The target was a cupin type-2 domain-containing protein from Pseudomonadota.

Target sequence: MARTRVVRNGEGAVVAPWRVKSSGDLSDGRFDLMVGEVPYRSGPPLHRHEDQEDTFYVLEGVLTVQGDDEIFEAGPGDFVTFPPGVAHTFDNLEPGQPPVRVLNIMTPGGYDRAIAAFNELGAQMADLAKAQAVGKRFKVEIVGPPIHEKLG

Starting minibinder sequence: NRAYKELLERAEELFEEAEKNPSPSPEMPKAIEQYREVIEKAKSKKGDRLGLAFAFYIFAAALQAQ

All structures and binding outcomes came from computed predictions of the complex, not from measurements.

The first step made the mutations E6T+A60W in the binder. E6, in helix 1, had grazed target G152, and A60, in helix 3, had brushed target P39 and S42. Grafting the pair onto the starting design greatly loosened its predicted grip. No reliable pose emerged, perhaps because tryptophan needed more room than the alanine site offered. The starting design remained the running best.

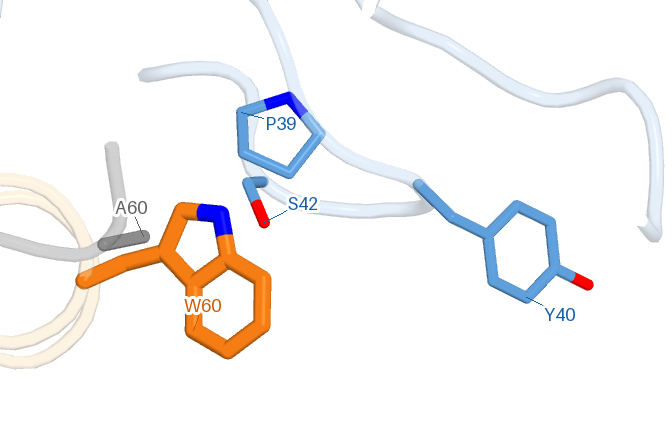
Binder mutation A60W is shown with target P39, Y40 and S42, with the old side chain gray, the new one orange and target residues blue. Dashes in these pictures mark polar contacts in a single prediction; the text counts only contacts that most of the models share.

Step 2, E6L+R49F, changed E6 again along with R49, which had formed a salt bridge from helix 3 to target E149. For this variant, the computed strength of binding shrank sharply, and the binder could not be placed with confidence. Phenylalanine cannot pair with a carboxylate as arginine does, which may have contributed.

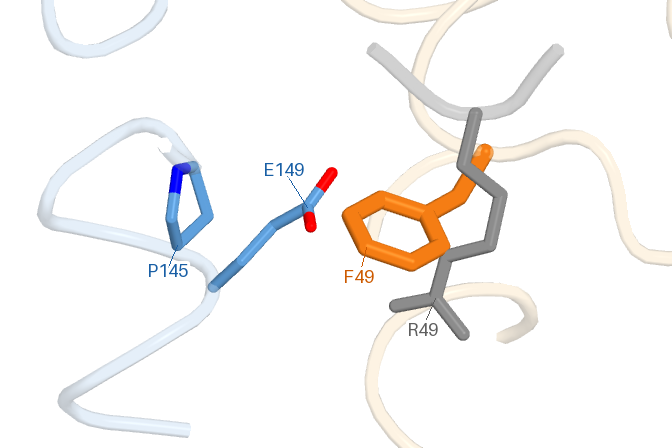
Binder mutation R49F is overlaid on the earlier pose beside target P145 and E149.

Step 3, F54L+Y57F, altered the aromatic face of helix 3. F54 had packed against target P45, F118, M125 and I142, and Y57 against target P17, G43, P44 and F90. Next to the running best, the variant was predicted to bind far worse. Without a trustworthy pose, the smaller side chain at 54 and the missing hydroxyl at 57 were both possible causes.

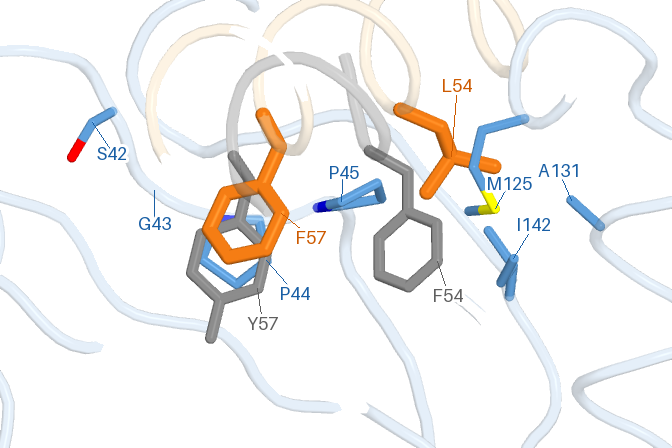
Binder mutations F54L+Y57F are shown among target G43, P44, P45, M125 and I142.

Step 4, E37V+K41A, fell in helix 2, where K41 had rested on target A123 and E37 had just reached it. Introducing the pair brought a decline in modelled binding and left the pose uncertain. The shorter side chains may have fallen short of the target, or lost a helix-stabilizing attraction between glutamate and lysine one turn apart.

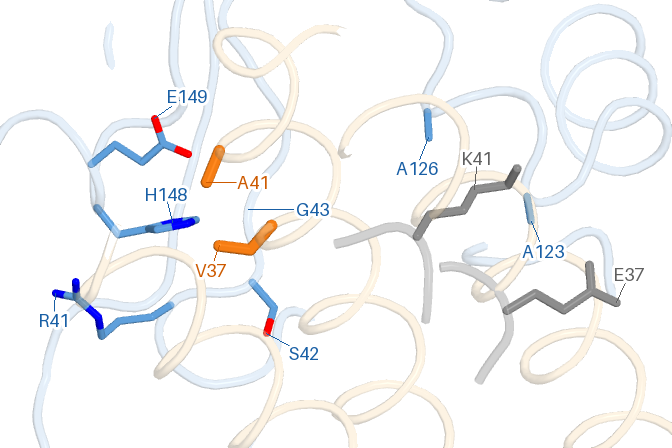
Binder mutations E37V+K41A are overlaid on the earlier pose with target A123 and A126.

In step 5, Q34W+I58Y, the old glutamine had hydrogen-bonded to the backbone of target A123, and the isoleucine had touched target A16 and M125. Adding both to the running best loosened its predicted grip. W34 lay against target G122 and A123, while Y58 additionally reached target P17, I115 and F118. However, the hydrogen bond from position 34 disappeared, as did the backbone bond between binder D48 and target A126. The extra packing apparently did not repay those losses.

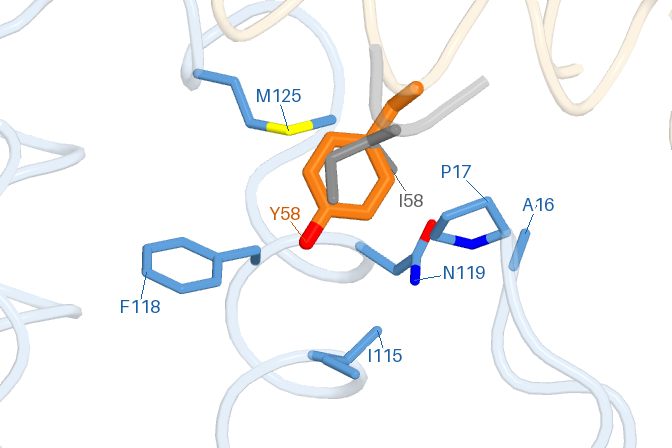
Binder mutation I58Y is shown with target A16, P17, I115, F118 and M125.

Step 6, E6D+A55L, shortened the acidic side chain near target G152 and enlarged an alanine that had sat against target M125. The expected strength of binding fell steeply, with no dependable pose. Leucine may have crowded a site suited to a methyl group, although its effect was not isolated.

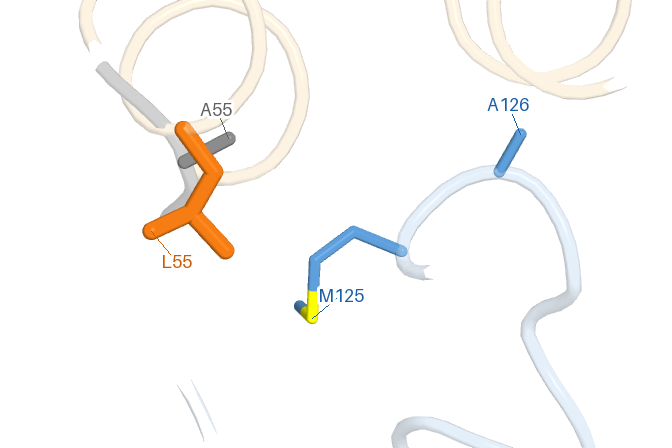
Binder mutation A55L is shown beside target M125 and A126.

Step 7, R49L+Y57F, replaced the arginine paired with target E149 and the tyrosine lying against target P17, G43, P44 and F90. Compared with the running best, the variant bound far worse in the prediction. Its placement was unresolved, but losing the salt bridge, the hydroxyl or both was a plausible cause.

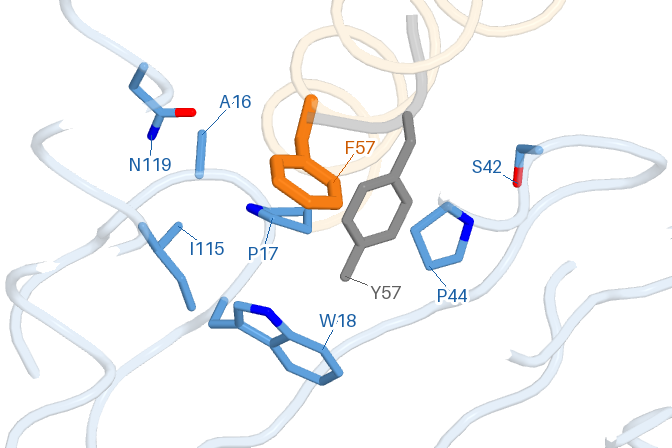
Binder mutation Y57F is shown with target P17, W18, S42 and P44.

Step 8 was R10V+D48Q. R10, in helix 1, had leaned on target Y40 and hydrogen-bonded to its backbone. D48, in the loop before helix 3, had bonded to the backbones of target A126 and L128, despite the nearby negative charge of target D127. The result was a large decline in predicted binding, with no credible pose. Any relief of charge repulsion was probably outweighed by disturbed hydrogen bonds or loop shape.

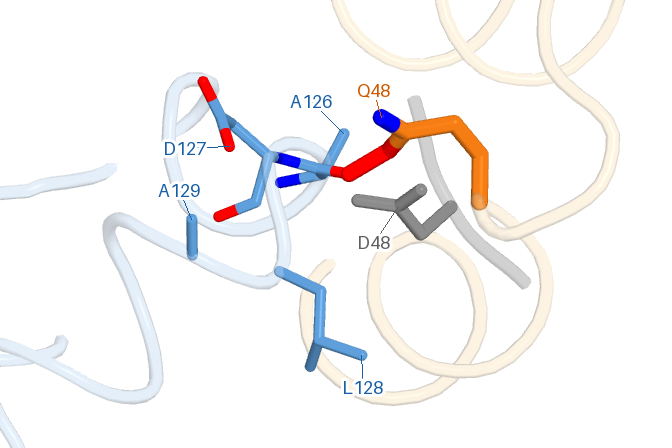
Binder mutation D48Q is shown beside target A126, D127, L128 and A129.

Step 9, L14F+Y57F, combined the same tyrosine mutation with a change to a helix 1 leucine that had skimmed target S42. Grafting these onto the running best weakened its modelled hold. F14 met target P39, and F57 kept the tyrosine's packing partners, but contacts elsewhere with target V14, G122 and A126 were lost. The recurring losses with Y57F suggested that the hydroxyl mattered, although the mutation was never tested alone.

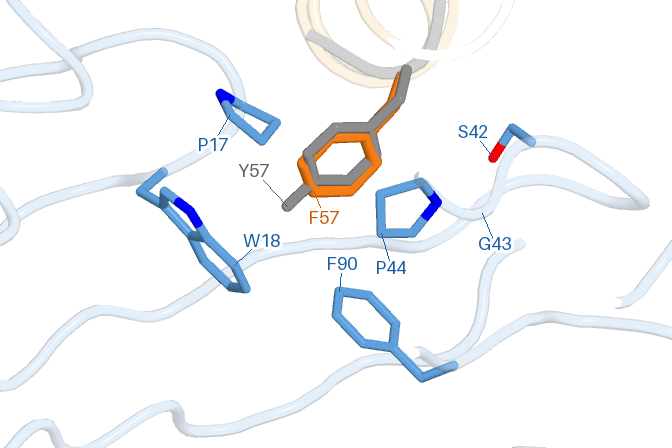
Binder mutation Y57F is shown among target P17, W18, G43, P44 and F90.

Step 10, D48V+F59I, changed the loop aspartate bonded to target A126 and L128, and a helix 3 phenylalanine that had covered target G122 and M125. Computed binding strength dropped greatly, and no pose was convincing. Valine and isoleucine branch close to the backbone, so they may have strained the loop and helix while giving up the old contacts.

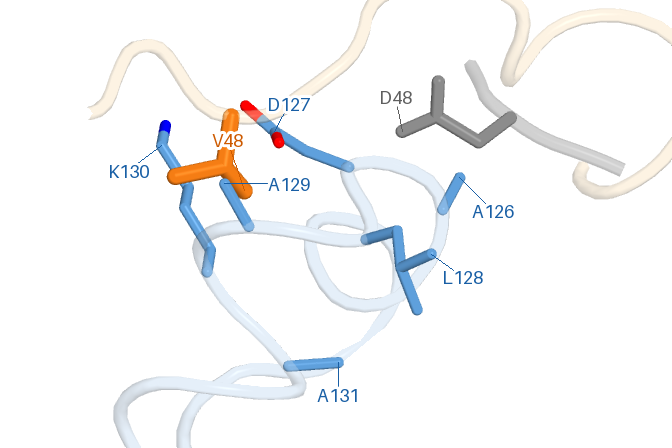
Binder mutation D48V is overlaid on the earlier pose near target A126, D127 and L128.

Step 11, E6R+E27Q, replaced the glutamate grazing target G152 and another, in helix 2, that had touched target V14. Next to the running best, the variant was predicted to bind better, and it became the new running best. R6 packed against target G152, Q27 stayed on target V14, and binder E37 settled onto target A123. A longer, positive side chain may have suited the region around target E149 and G152, and a neutral amide the nonpolar valine, but neither mutation could be credited alone.

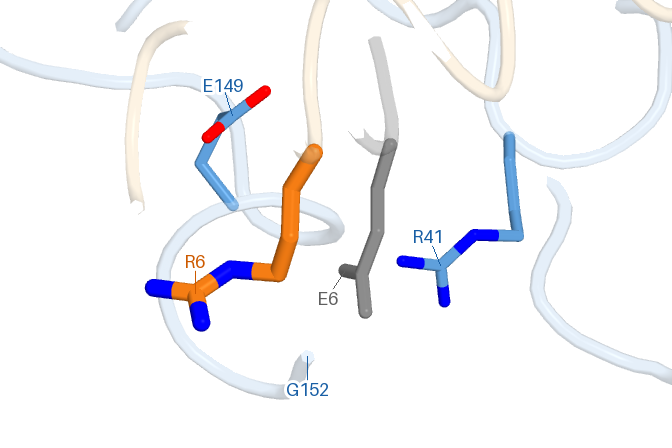
Binder mutation E6R is shown with target R41, E149 and G152.

Step 12, K41Y+D48Y, replaced the lysine resting on target A123 and the aspartate bonded to target A126 and L128. Introducing the tyrosines produced a steep decline in expected binding. The pose was unreliable, possibly because bulky rings could not fit where the binder closely approached the target backbone.

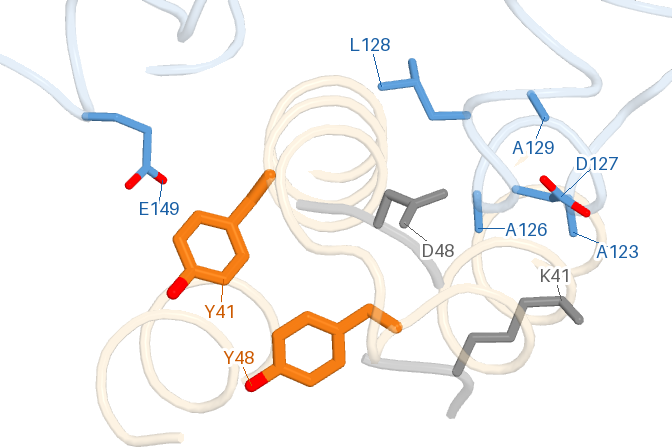
Binder mutations K41Y+D48Y are overlaid on the earlier pose with target A123, A126, D127 and L128.

Step 13 was R49Q+Y57K. In the running best, R49 only brushed target P145 and E149, whereas Y57 still lay against target P17, G43, P44 and F90. The pair greatly loosened the predicted grip, leaving no well-defined pose. A flexible, charged lysine was probably a poor substitute for a flat ring among largely nonpolar neighbours.

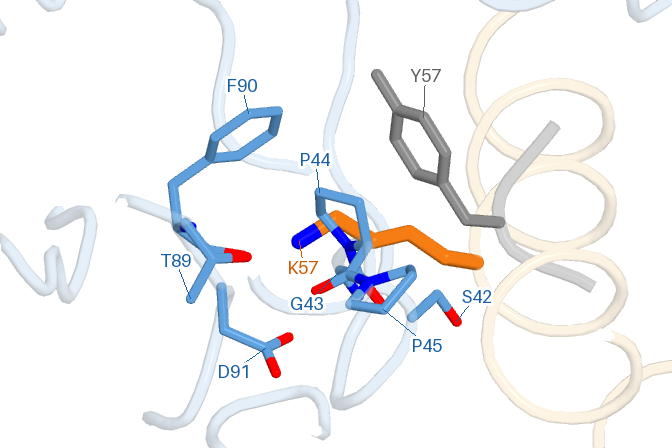
Binder mutation Y57K is overlaid on the earlier pose near target G43, P44 and F90.

Step 14, A61S+Q64V, lay near the binder's C terminus, where A61 had contacted target P17 and P39, and Q64 had contacted target P39. For this variant, the predicted strength of binding grew, and both mutations were carried forward. S61 hydrogen-bonded to the backbone of target P17, and V64 packed against target P39 and P99. Elsewhere, binder R6 gained a hydrogen bond to the backbone of target G152. A small hydroxyl beside the backbone and a nonpolar group against proline rings could each have helped.

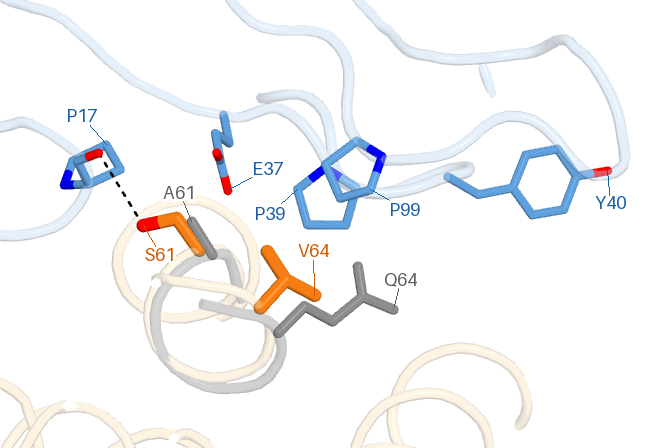
Binder mutations A61S+Q64V are shown with target P17, P39 and P99.

In step 15, R10I+F54L, the old arginine had touched target Y40 and R41 and bonded to the Y40 backbone. The phenylalanine had packed against target P45, F118, M125 and I142. Relative to the running best, the variant was modelled to bind better and took its place. I10 lay against target R41 and H148, while L54 kept the old partners except I142. Binder E13 gained a salt bridge to target R41, L7 reached target P146, and Y57 hydrogen-bonded to target W18. Removing a positive charge beside target R41 may have favored the new salt bridge. The acceptance of F54L here also pointed toward Y57F as the liability in step 3, though the backgrounds differed.

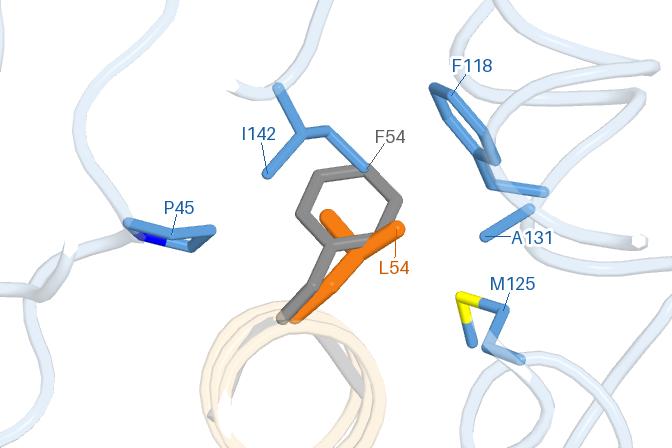
Binder mutation F54L is shown among target P45, F118, M125 and I142.

Step 16, I10K+E37K, replaced the isoleucine against target R41 and H148 and the glutamate against target A123. Introducing the lysines brought a large decline in computed binding, so neither was kept. K10 shifted to target Y40 and K37 stayed on target A123, but binder E13 lost its salt bridge, and L7 and A53 left target P146 and P45, respectively. Restoring a positive charge near target R41 was a likely contributor, although the charge reversal at 37 may also have mattered.

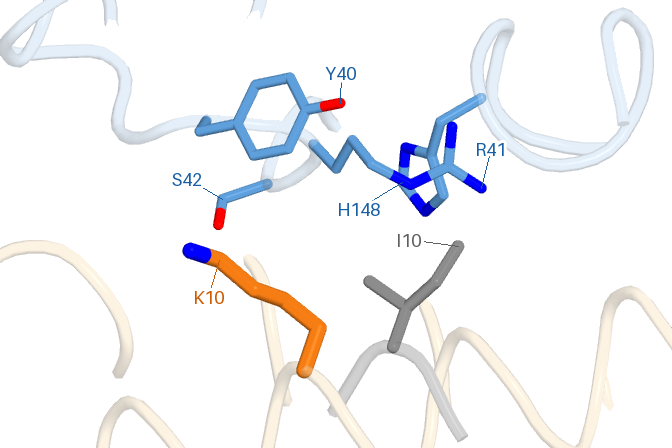
Binder mutation I10K is shown with target Y40, R41, S42 and H148.

The best design overall came from step 15 and carried E6R+R10I+E27Q+F54L+A61S+Q64V. It was predicted to bind far better than the start, with a confidently modelled interface.

Final sequence: NRAYKRLLEIAEELFEEAEKNPSPSPQMPKAIEQYREVIEKAKSKKGDRLGLALAFYIFASALVAQ

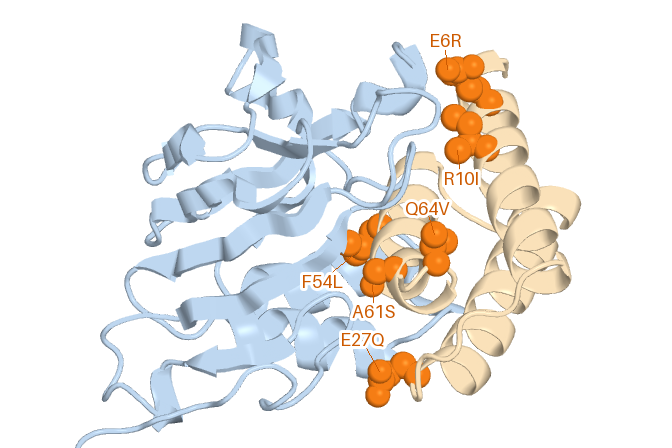
The whole final complex is shown with the target pale blue, the binder pale orange and side chains that differ from the start as orange spheres.

The predictions favored a binder whose helix 3 presented a mostly nonpolar face. L50 met target L128, I142 and P145, while L54, A55, I58 and F59 gathered around target M125. Tyrosine suited position 57, with its ring among target P17, P44 and F90 and a hydrogen bond to target W18. Polar anchors bordered this face: binder Q34 and D48 bonded to the target backbone, and R49 paired with target E149.

At the edges, the predictions favored a nonpolar residue at binder position 10, with E13 paired to target R41. They also favored arginine at 6, which ended up bonded to the backbone of target H148, a neutral amide at 27 against target V14, and compact S61 and V64 near target P39. Designs fared worse when they replaced D48, R49 or Y57, added bulk at 34, 55, 58 or 60, changed E37 or K41, or put lysine at 10. Because every step changed two residues, these preferences remained inferences from pairs of mutations.